A valine on a surface helix of bacterial cyclic pyranopterin monophosphate synthase sits at the center of this site, offering a nonpolar patch between charged side chains and an exposed strand edge. A 63-residue minibinder covers it with two helices and their connecting loop. All structures and effects on binding described here are computed, not measured in a laboratory.

Target sequence: MIDVSQKDIAVRTAAARGAIVLGTESCEALRDGKCKKGDVLTTARLAAVGAAKQTPQIIPLCHPVLIESVKVDFDLDENAQSVTATVTVKSQGKTGVEMEALCGVCLACLTIYDMLKYTGKAMTIQEVCLLEKTGGKSGDYKRNN

Starting binder: MTRKERRIRAVKLLIAFAQELYDEAQQGRGPMKDYTDAEHERIQRILRRWLADVEAEPDDDDQ

That valine, target Val49, and nearby Leu46 meet the binder's first helix. The binder loop follows the target strand from Glu68 to Val72, while the second helix lies over target Lys37 to Thr42. Each variant is built from and compared with the reference, the best design so far.

## Variant 1: positions 13, 17 and 48

With p.Leu13Lys, p.Phe17Tyr and p.Arg48Glu, predicted affinity rises, and all three are kept. In the first helix, Tyr17 retains the phenylalanine's contact with target Leu46 but leaves Gly50. Binder positions 13 and 48 have no steady partner before or after. Binder Trp50 gains contact with target Asp39, yet it, Arg7 and Lys33 lose hydrogen bonds to the target backbone. The contacts do not readily explain the gain.

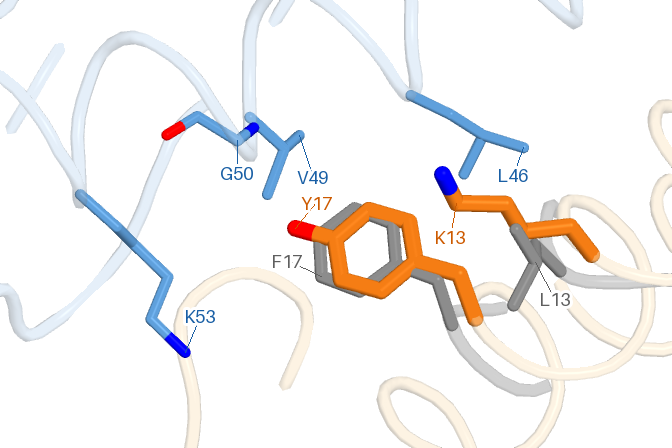
Mutations p.Phe17Tyr and p.Leu13Lys, old side chains gray and new orange, with target Leu46, Val49, Gly50 and Lys53 in blue. These views use one predicted model apiece and draw its polar contacts as dashes; a bond that most other predictions lack is treated as absent in the text.

## Variant 2: positions 7 and 46

The pair p.Arg7Glu and p.Ile46Ala scores above the reference and replaces it. In the second helix, Ile46 rested on target Thr42, whereas the smaller alanine meets Asp39, and binder Trp50 shifts from Asp39 to target Lys37 and Gly38. Glu7 only grazes Lys37, but an acid may suit that lysine better than the previously unengaged arginine. Either mutation could be responsible.

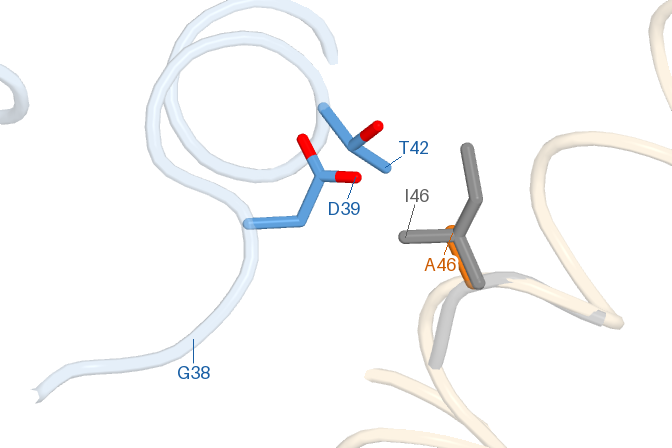
Mutation p.Ile46Ala beside target Gly38, Asp39 and Thr42.

## Variant 3: positions 33, 35 and 46

Together, p.Lys33Asp, p.Tyr35Leu and p.Ala46Ser are strongly disfavored by the calculation. In the loop, Lys33 formed a salt bridge with target Glu68, which aspartate cannot replace. Leu35 loses the tyrosine's packing against target Arg45 and Lys71 and its hydrogen bond to the Val72 backbone. These losses probably outweigh a new hydrogen bond from Ser46 to target Asp39.

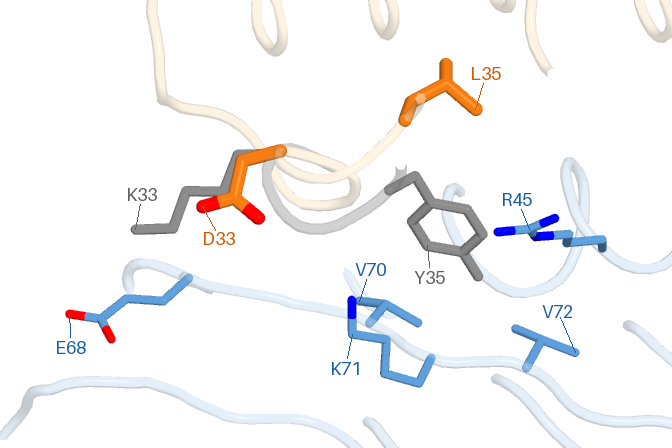
Mutations p.Tyr35Leu and p.Lys33Asp with target Arg45, Glu68, Lys71 and Val72.

## Variant 4: positions 7 and 32

After p.Glu7Asp and p.Met32Asn, predicted affinity falls sharply, and the binder has no reliable placement. Loop residue Met32 covered target Val49, a surface poorly matched by a short polar amide. That seems a likelier cause than shortening Glu7, which only brushed target Lys37.

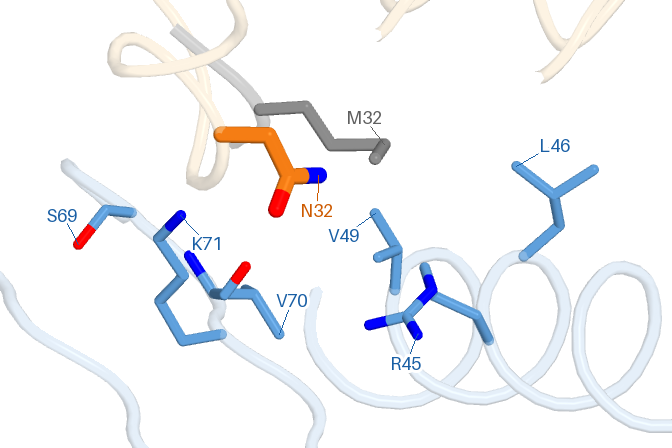
Mutation p.Met32Asn overlaid on the reference pose, near target Arg45, Val49 and Val70.

## Variant 5: positions 14 and 39

The combination of p.Leu14Ile and p.Glu39Asn scores far below the reference, leaving the complex uncertain. Binder Leu14 lightly touched target Thr43 and Leu46, and Glu39 just reached target Lys71. Such marginal contacts explain little, though both replacements are poorer helix formers.

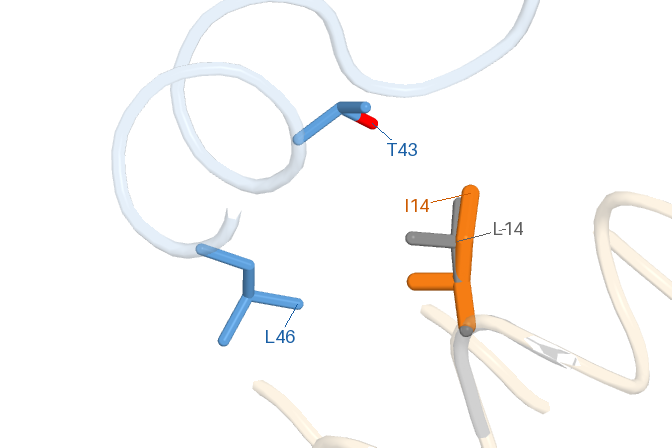
Mutation p.Leu14Ile overlaid on the reference pose, with target Thr43 and Leu46.

## Variant 6: positions 24, 32 and 50

Introducing p.Glu24Tyr, p.Met32Ile and p.Trp50Gly is computed to be highly unfavorable, and no dependable binding mode emerges. Binder Trp50 spread its ring over target Lys37, Gly38 and Met115; glycine removes that surface and may loosen the second helix. Branching at binder position 32 could also disturb the fit on target Val49, while Glu24 had no steady contact to lose.

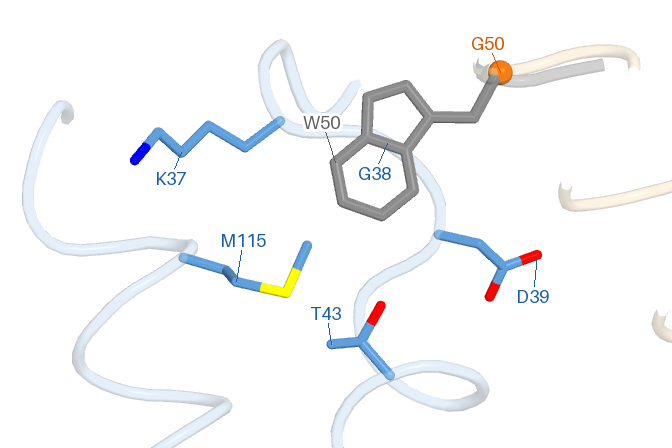
Mutation p.Trp50Gly overlaid on the reference pose, with target Lys37, Gly38 and Met115.

## Variant 7: positions 14 and 35

With p.Leu14Tyr and p.Tyr35Phe, the design scores far below the reference and cannot be positioned with confidence. Phenylalanine keeps the ring that lay against target Arg45 and Lys71 but lacks a hydroxyl to bond with the Val72 backbone. A bulky Tyr14 might also crowd target Thr43 and Leu46, so the hydroxyl cannot take all the blame.

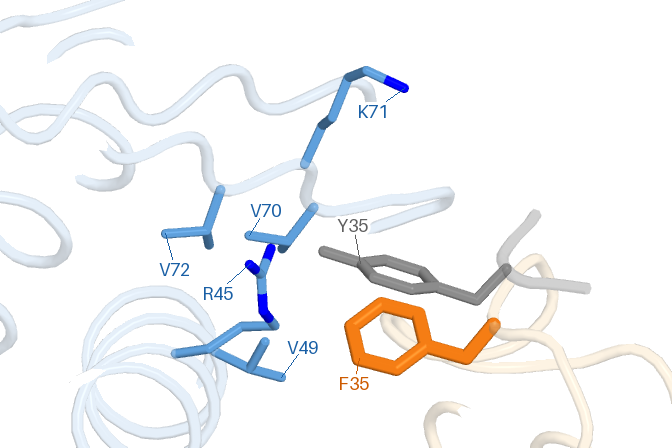
Mutation p.Tyr35Phe with target Arg45, Val70, Lys71 and Val72.

## Variant 8: positions 18 and 31

Mutations p.Ala18Ile and p.Pro31His are heavily disfavored by the calculation, which finds no trustworthy arrangement. Binder Ala18 sat against target Leu46. Pro31 nestled among target Val49, Lys53 and Val70, pairing its backbone with that of Val70. Both positions may lack room for larger side chains, and losing proline could relax the loop.

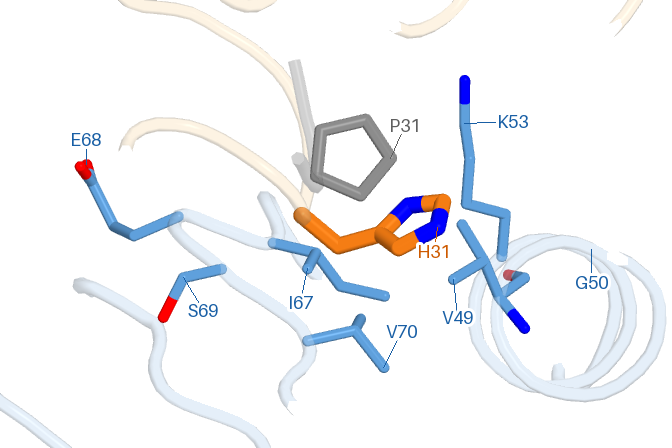
Mutation p.Pro31His overlaid on the reference pose, among target Val49, Lys53 and Val70.

## Variant 9: positions 35 and 46

When p.Tyr35Leu is paired with p.Ala46Asn, predicted affinity falls steeply. Asn46 keeps the alanine's contact with target Asp39 and adds hydrogen bonds to Asp39 and Thr42. Binder Leu35, however, again lets go of target Arg45, Lys71 and Val72. Because Lys33 is unchanged this time, the missing tyrosine becomes the stronger suspect.

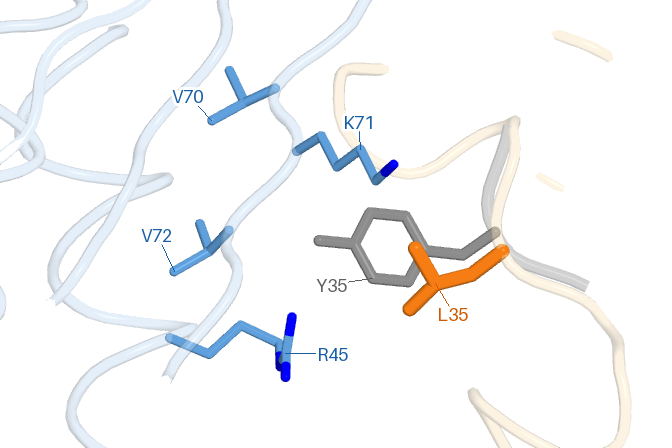
Mutation p.Tyr35Leu with target Arg45, Val70, Lys71 and Val72.

## Variant 10: positions 14, 17 and 43

The set p.Leu14Glu, p.Tyr17His and p.Ile43Met scores far below the reference. His17 settles on target Leu46, which Tyr17 only skims in the reference, and Met43 adds Leu46 to the isoleucine's contact with target Thr42. The added packing does not explain the drop. One possibility is that Glu14, grazing Leu46 as its predecessor did, puts a charge in nonpolar surroundings.

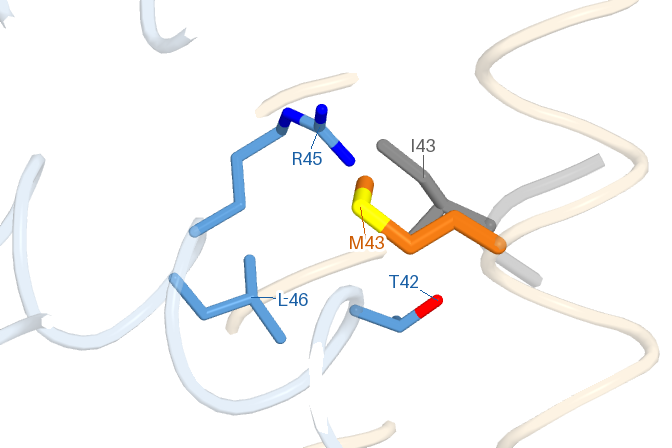
Mutation p.Ile43Met with target Thr42, Arg45 and Leu46.

## Variant 11: positions 17 and 39

Combining p.Tyr17Phe with p.Glu39Phe is computed to be very unfavorable, and the binder's position is unresolved. Tyr17 lay lightly on the target helix, where phenylalanine fitted in the starting design. Suspicion therefore leans toward binder position 39, where a nonpolar ring replaces an acid near target Lys71.

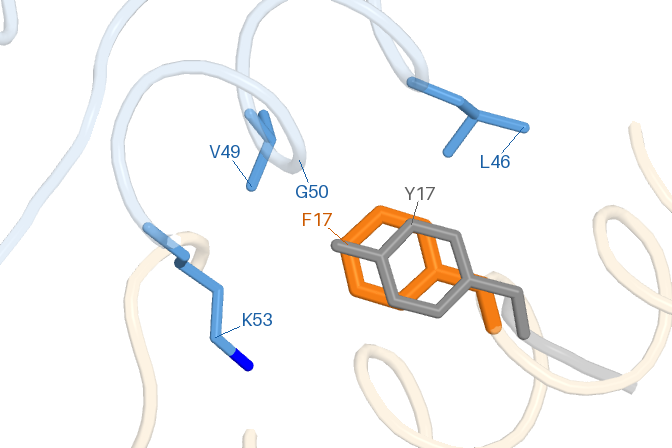
Mutation p.Tyr17Phe with target Leu46, Val49, Gly50 and Lys53.

## Variant 12: positions 17 and 47

The pairing of p.Tyr17Phe with p.Leu47Glu is favored by the calculation and becomes the reference. Phe17 turns the tyrosine's glancing contacts into packing against target Val49, Gly50 and Lys53, where glycine leaves room for a ring. Leu47 leaned on target Thr42; Glu47 instead hydrogen bonds to Thr43 and lies against Leu46. Binder Glu7 gains a salt bridge with target Lys37, Lys33 regains the target Glu68 backbone, and Trp50 reaches Thr43, although Tyr35 leaves target Lys71. The two mutations' shares cannot be separated.

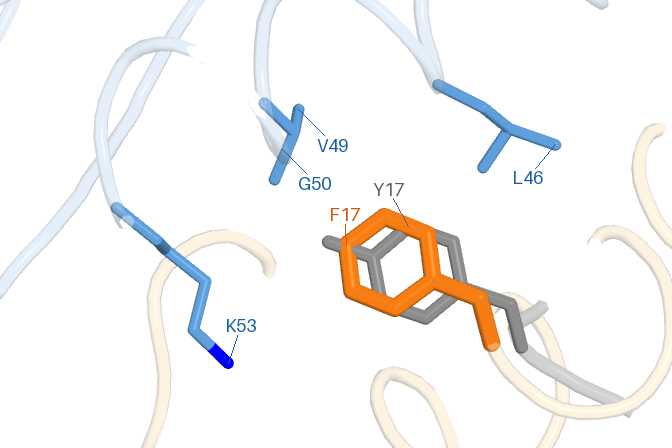
Mutation p.Tyr17Phe facing target Leu46, Val49, Gly50 and Lys53.

## Variant 13: positions 45 and 53

With p.Arg45Ala and p.Asp53Asn, predicted affinity is essentially unchanged, so the reference stays. Neither of these positions in the binder's second helix engages the target before or after, which probably explains why removing their charges matters little.

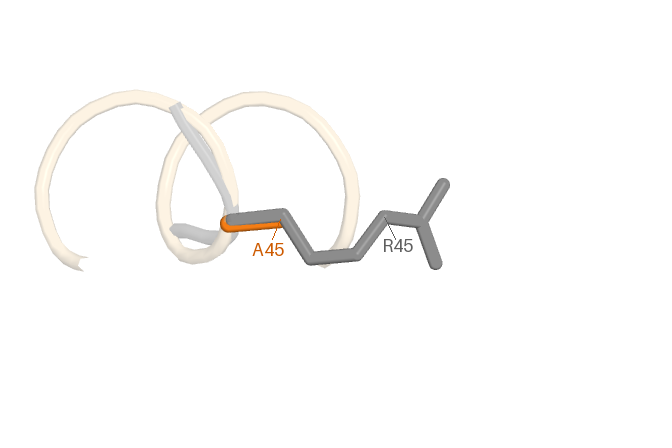
Binder mutation p.Arg45Ala, with no target residue close enough to draw.

## Variant 14: positions 20 and 35

Mutations p.Glu20Val and p.Tyr35Trp score far below the reference, with no convincing docking geometry. In this reference, Tyr35 rests on target Arg45 and hydrogen bonds to the backbone of Val70. Tryptophan is larger and places its donor differently, so it may not manage both. Val20 also removes an acid at the fringe of target Lys53.

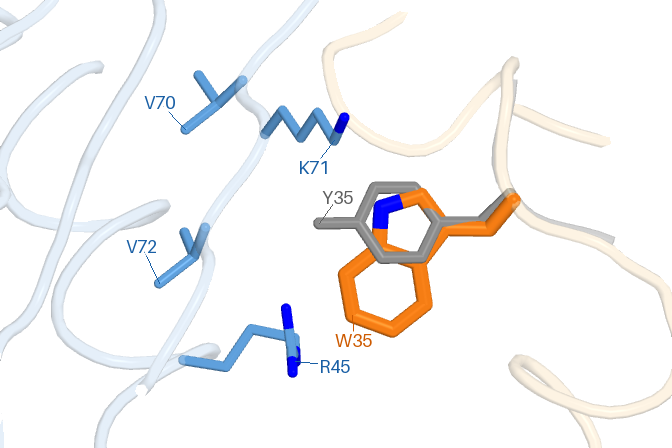
Mutation p.Tyr35Trp overlaid on the reference pose, with target Arg45 and Val70 to Val72.

## Variant 15: positions 17 and 35

The aromatic swaps p.Phe17Trp and p.Tyr35Phe are strongly disfavored by the calculation, and their contacts cannot be assigned reliably. Tryptophan may overfill the space that Phe17 occupied over target Gly50, while Phe35 has no hydroxyl to offer the target strand, as in variant 7.

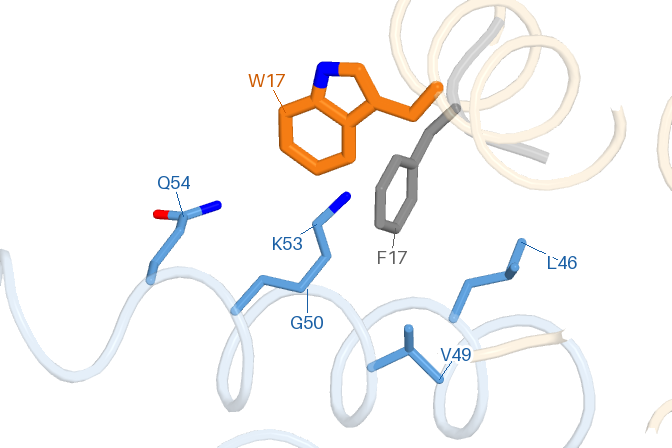
Mutation p.Phe17Trp overlaid on the reference pose, near target Val49, Gly50, Lys53 and Gln54.

## Variant 16: positions 17 and 33

On adding p.Phe17Tyr and p.Lys33Ala, predicted affinity falls a long way. Tyr17 stays on target Gly50 and hydrogen bonds to its backbone, but gives up Val49 and Lys53. Ala33 loses the bond to the target Glu68 backbone. New polar contacts form elsewhere, while the Glu7 salt bridge and Tyr35's packing on target Arg45 disappear. Since earlier references carried Tyr17, its effect may depend on context, or losing Lys33 may dominate.

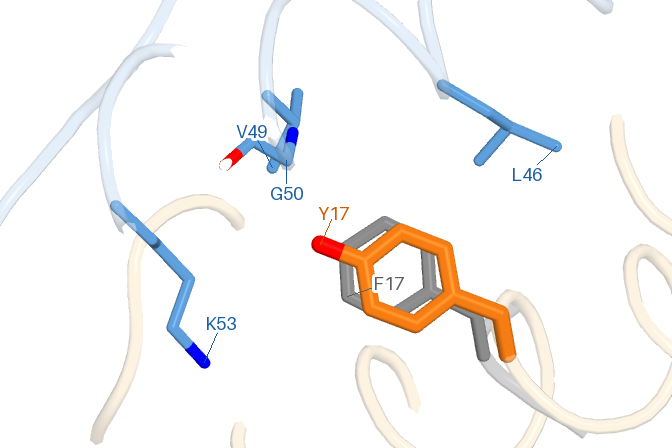
Mutation p.Phe17Tyr with target Leu46, Val49, Gly50 and Lys53.

## Variant 17: positions 45 and 49

The pair p.Arg45Ala and p.Arg49Lys scores about level with the reference and is not kept. Old and new side chains alike make no lasting target contact, suggesting again that this part of the second helix tolerates change.

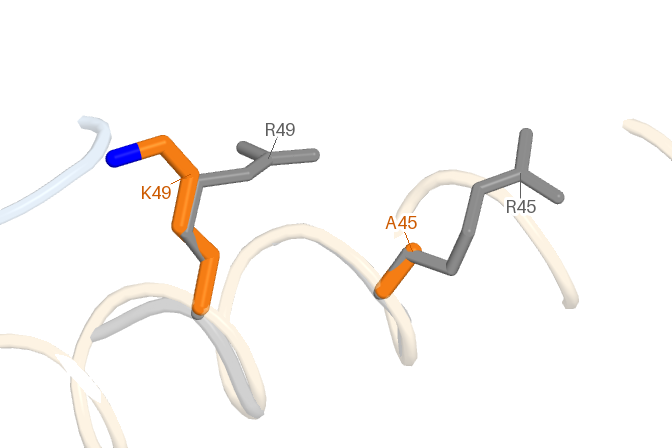
Binder mutations p.Arg45Ala and p.Arg49Lys, with no target residue within drawing range.

## Variant 18: positions 18 and 42

Making p.Ala18Lys and p.Arg42Ala is computed to be highly unfavorable, and the binding mode becomes doubtful. Binder Arg42 had no steady partner, but Ala18 lay directly on target Leu46. A long, charged lysine probably fits poorly there, consistent with the result for isoleucine in variant 8.

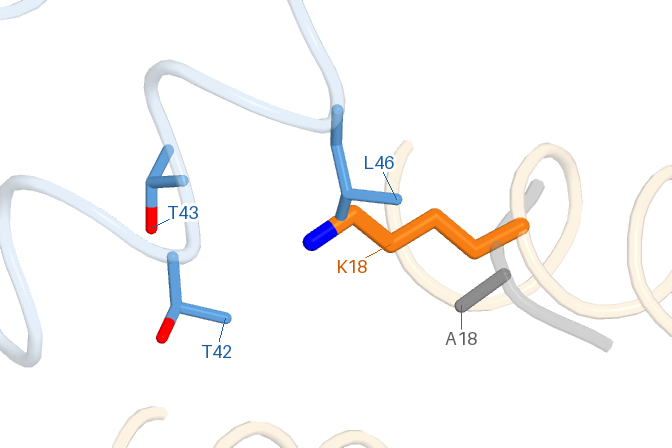
Mutation p.Ala18Lys overlaid on the reference pose, with target Thr42, Thr43 and Leu46.

## What the predictions favor

Variant 12 is the best design overall, scoring far above the start with a confidently predicted interface. It carries p.Arg7Glu, p.Leu13Lys, p.Ile46Ala, p.Leu47Glu and p.Arg48Glu, with position 17 back at phenylalanine.

Final binder: MTRKEREIRAVKKLIAFAQELYDEAQQGRGPMKDYTDAEHERIQRAEERWLADVEAEPDDDDQ

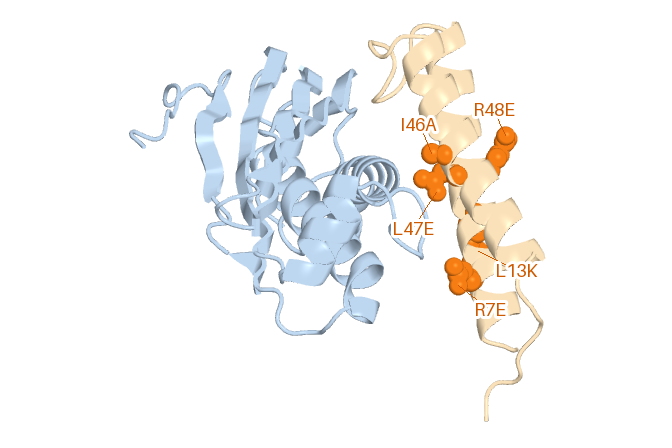
The final complex, with the target pale blue, the binder pale orange and side chains that differ from the start as orange spheres.

Because mutations always came in groups, preferences at single positions are inferences. The predictions favor nonpolar cover for target Leu46, Val49 and Gly50, supplied by binder Phe17, a small Ala18, Leu21, Met32 and Ile43. Along the target strand they favor the original loop: Pro31 for backbone pairing, Lys33 beside target Glu68, and Tyr35 with both ring and hydroxyl. Every variant replacing that tyrosine scores far lower.

Toward target Lys37 to Thr43, the favored binder offers an acid at position 7, a small side chain at 46, a glutamate at 47 to accept a hydrogen bond, and the broad ring of Trp50. Binder positions 45, 49 and 53 appear tolerant. The predictions argue against bulk at binder positions 18 and 31, replacing Leu14, Met32 or Glu39, and trading the loop's contacts for extra hydrogen bonds elsewhere.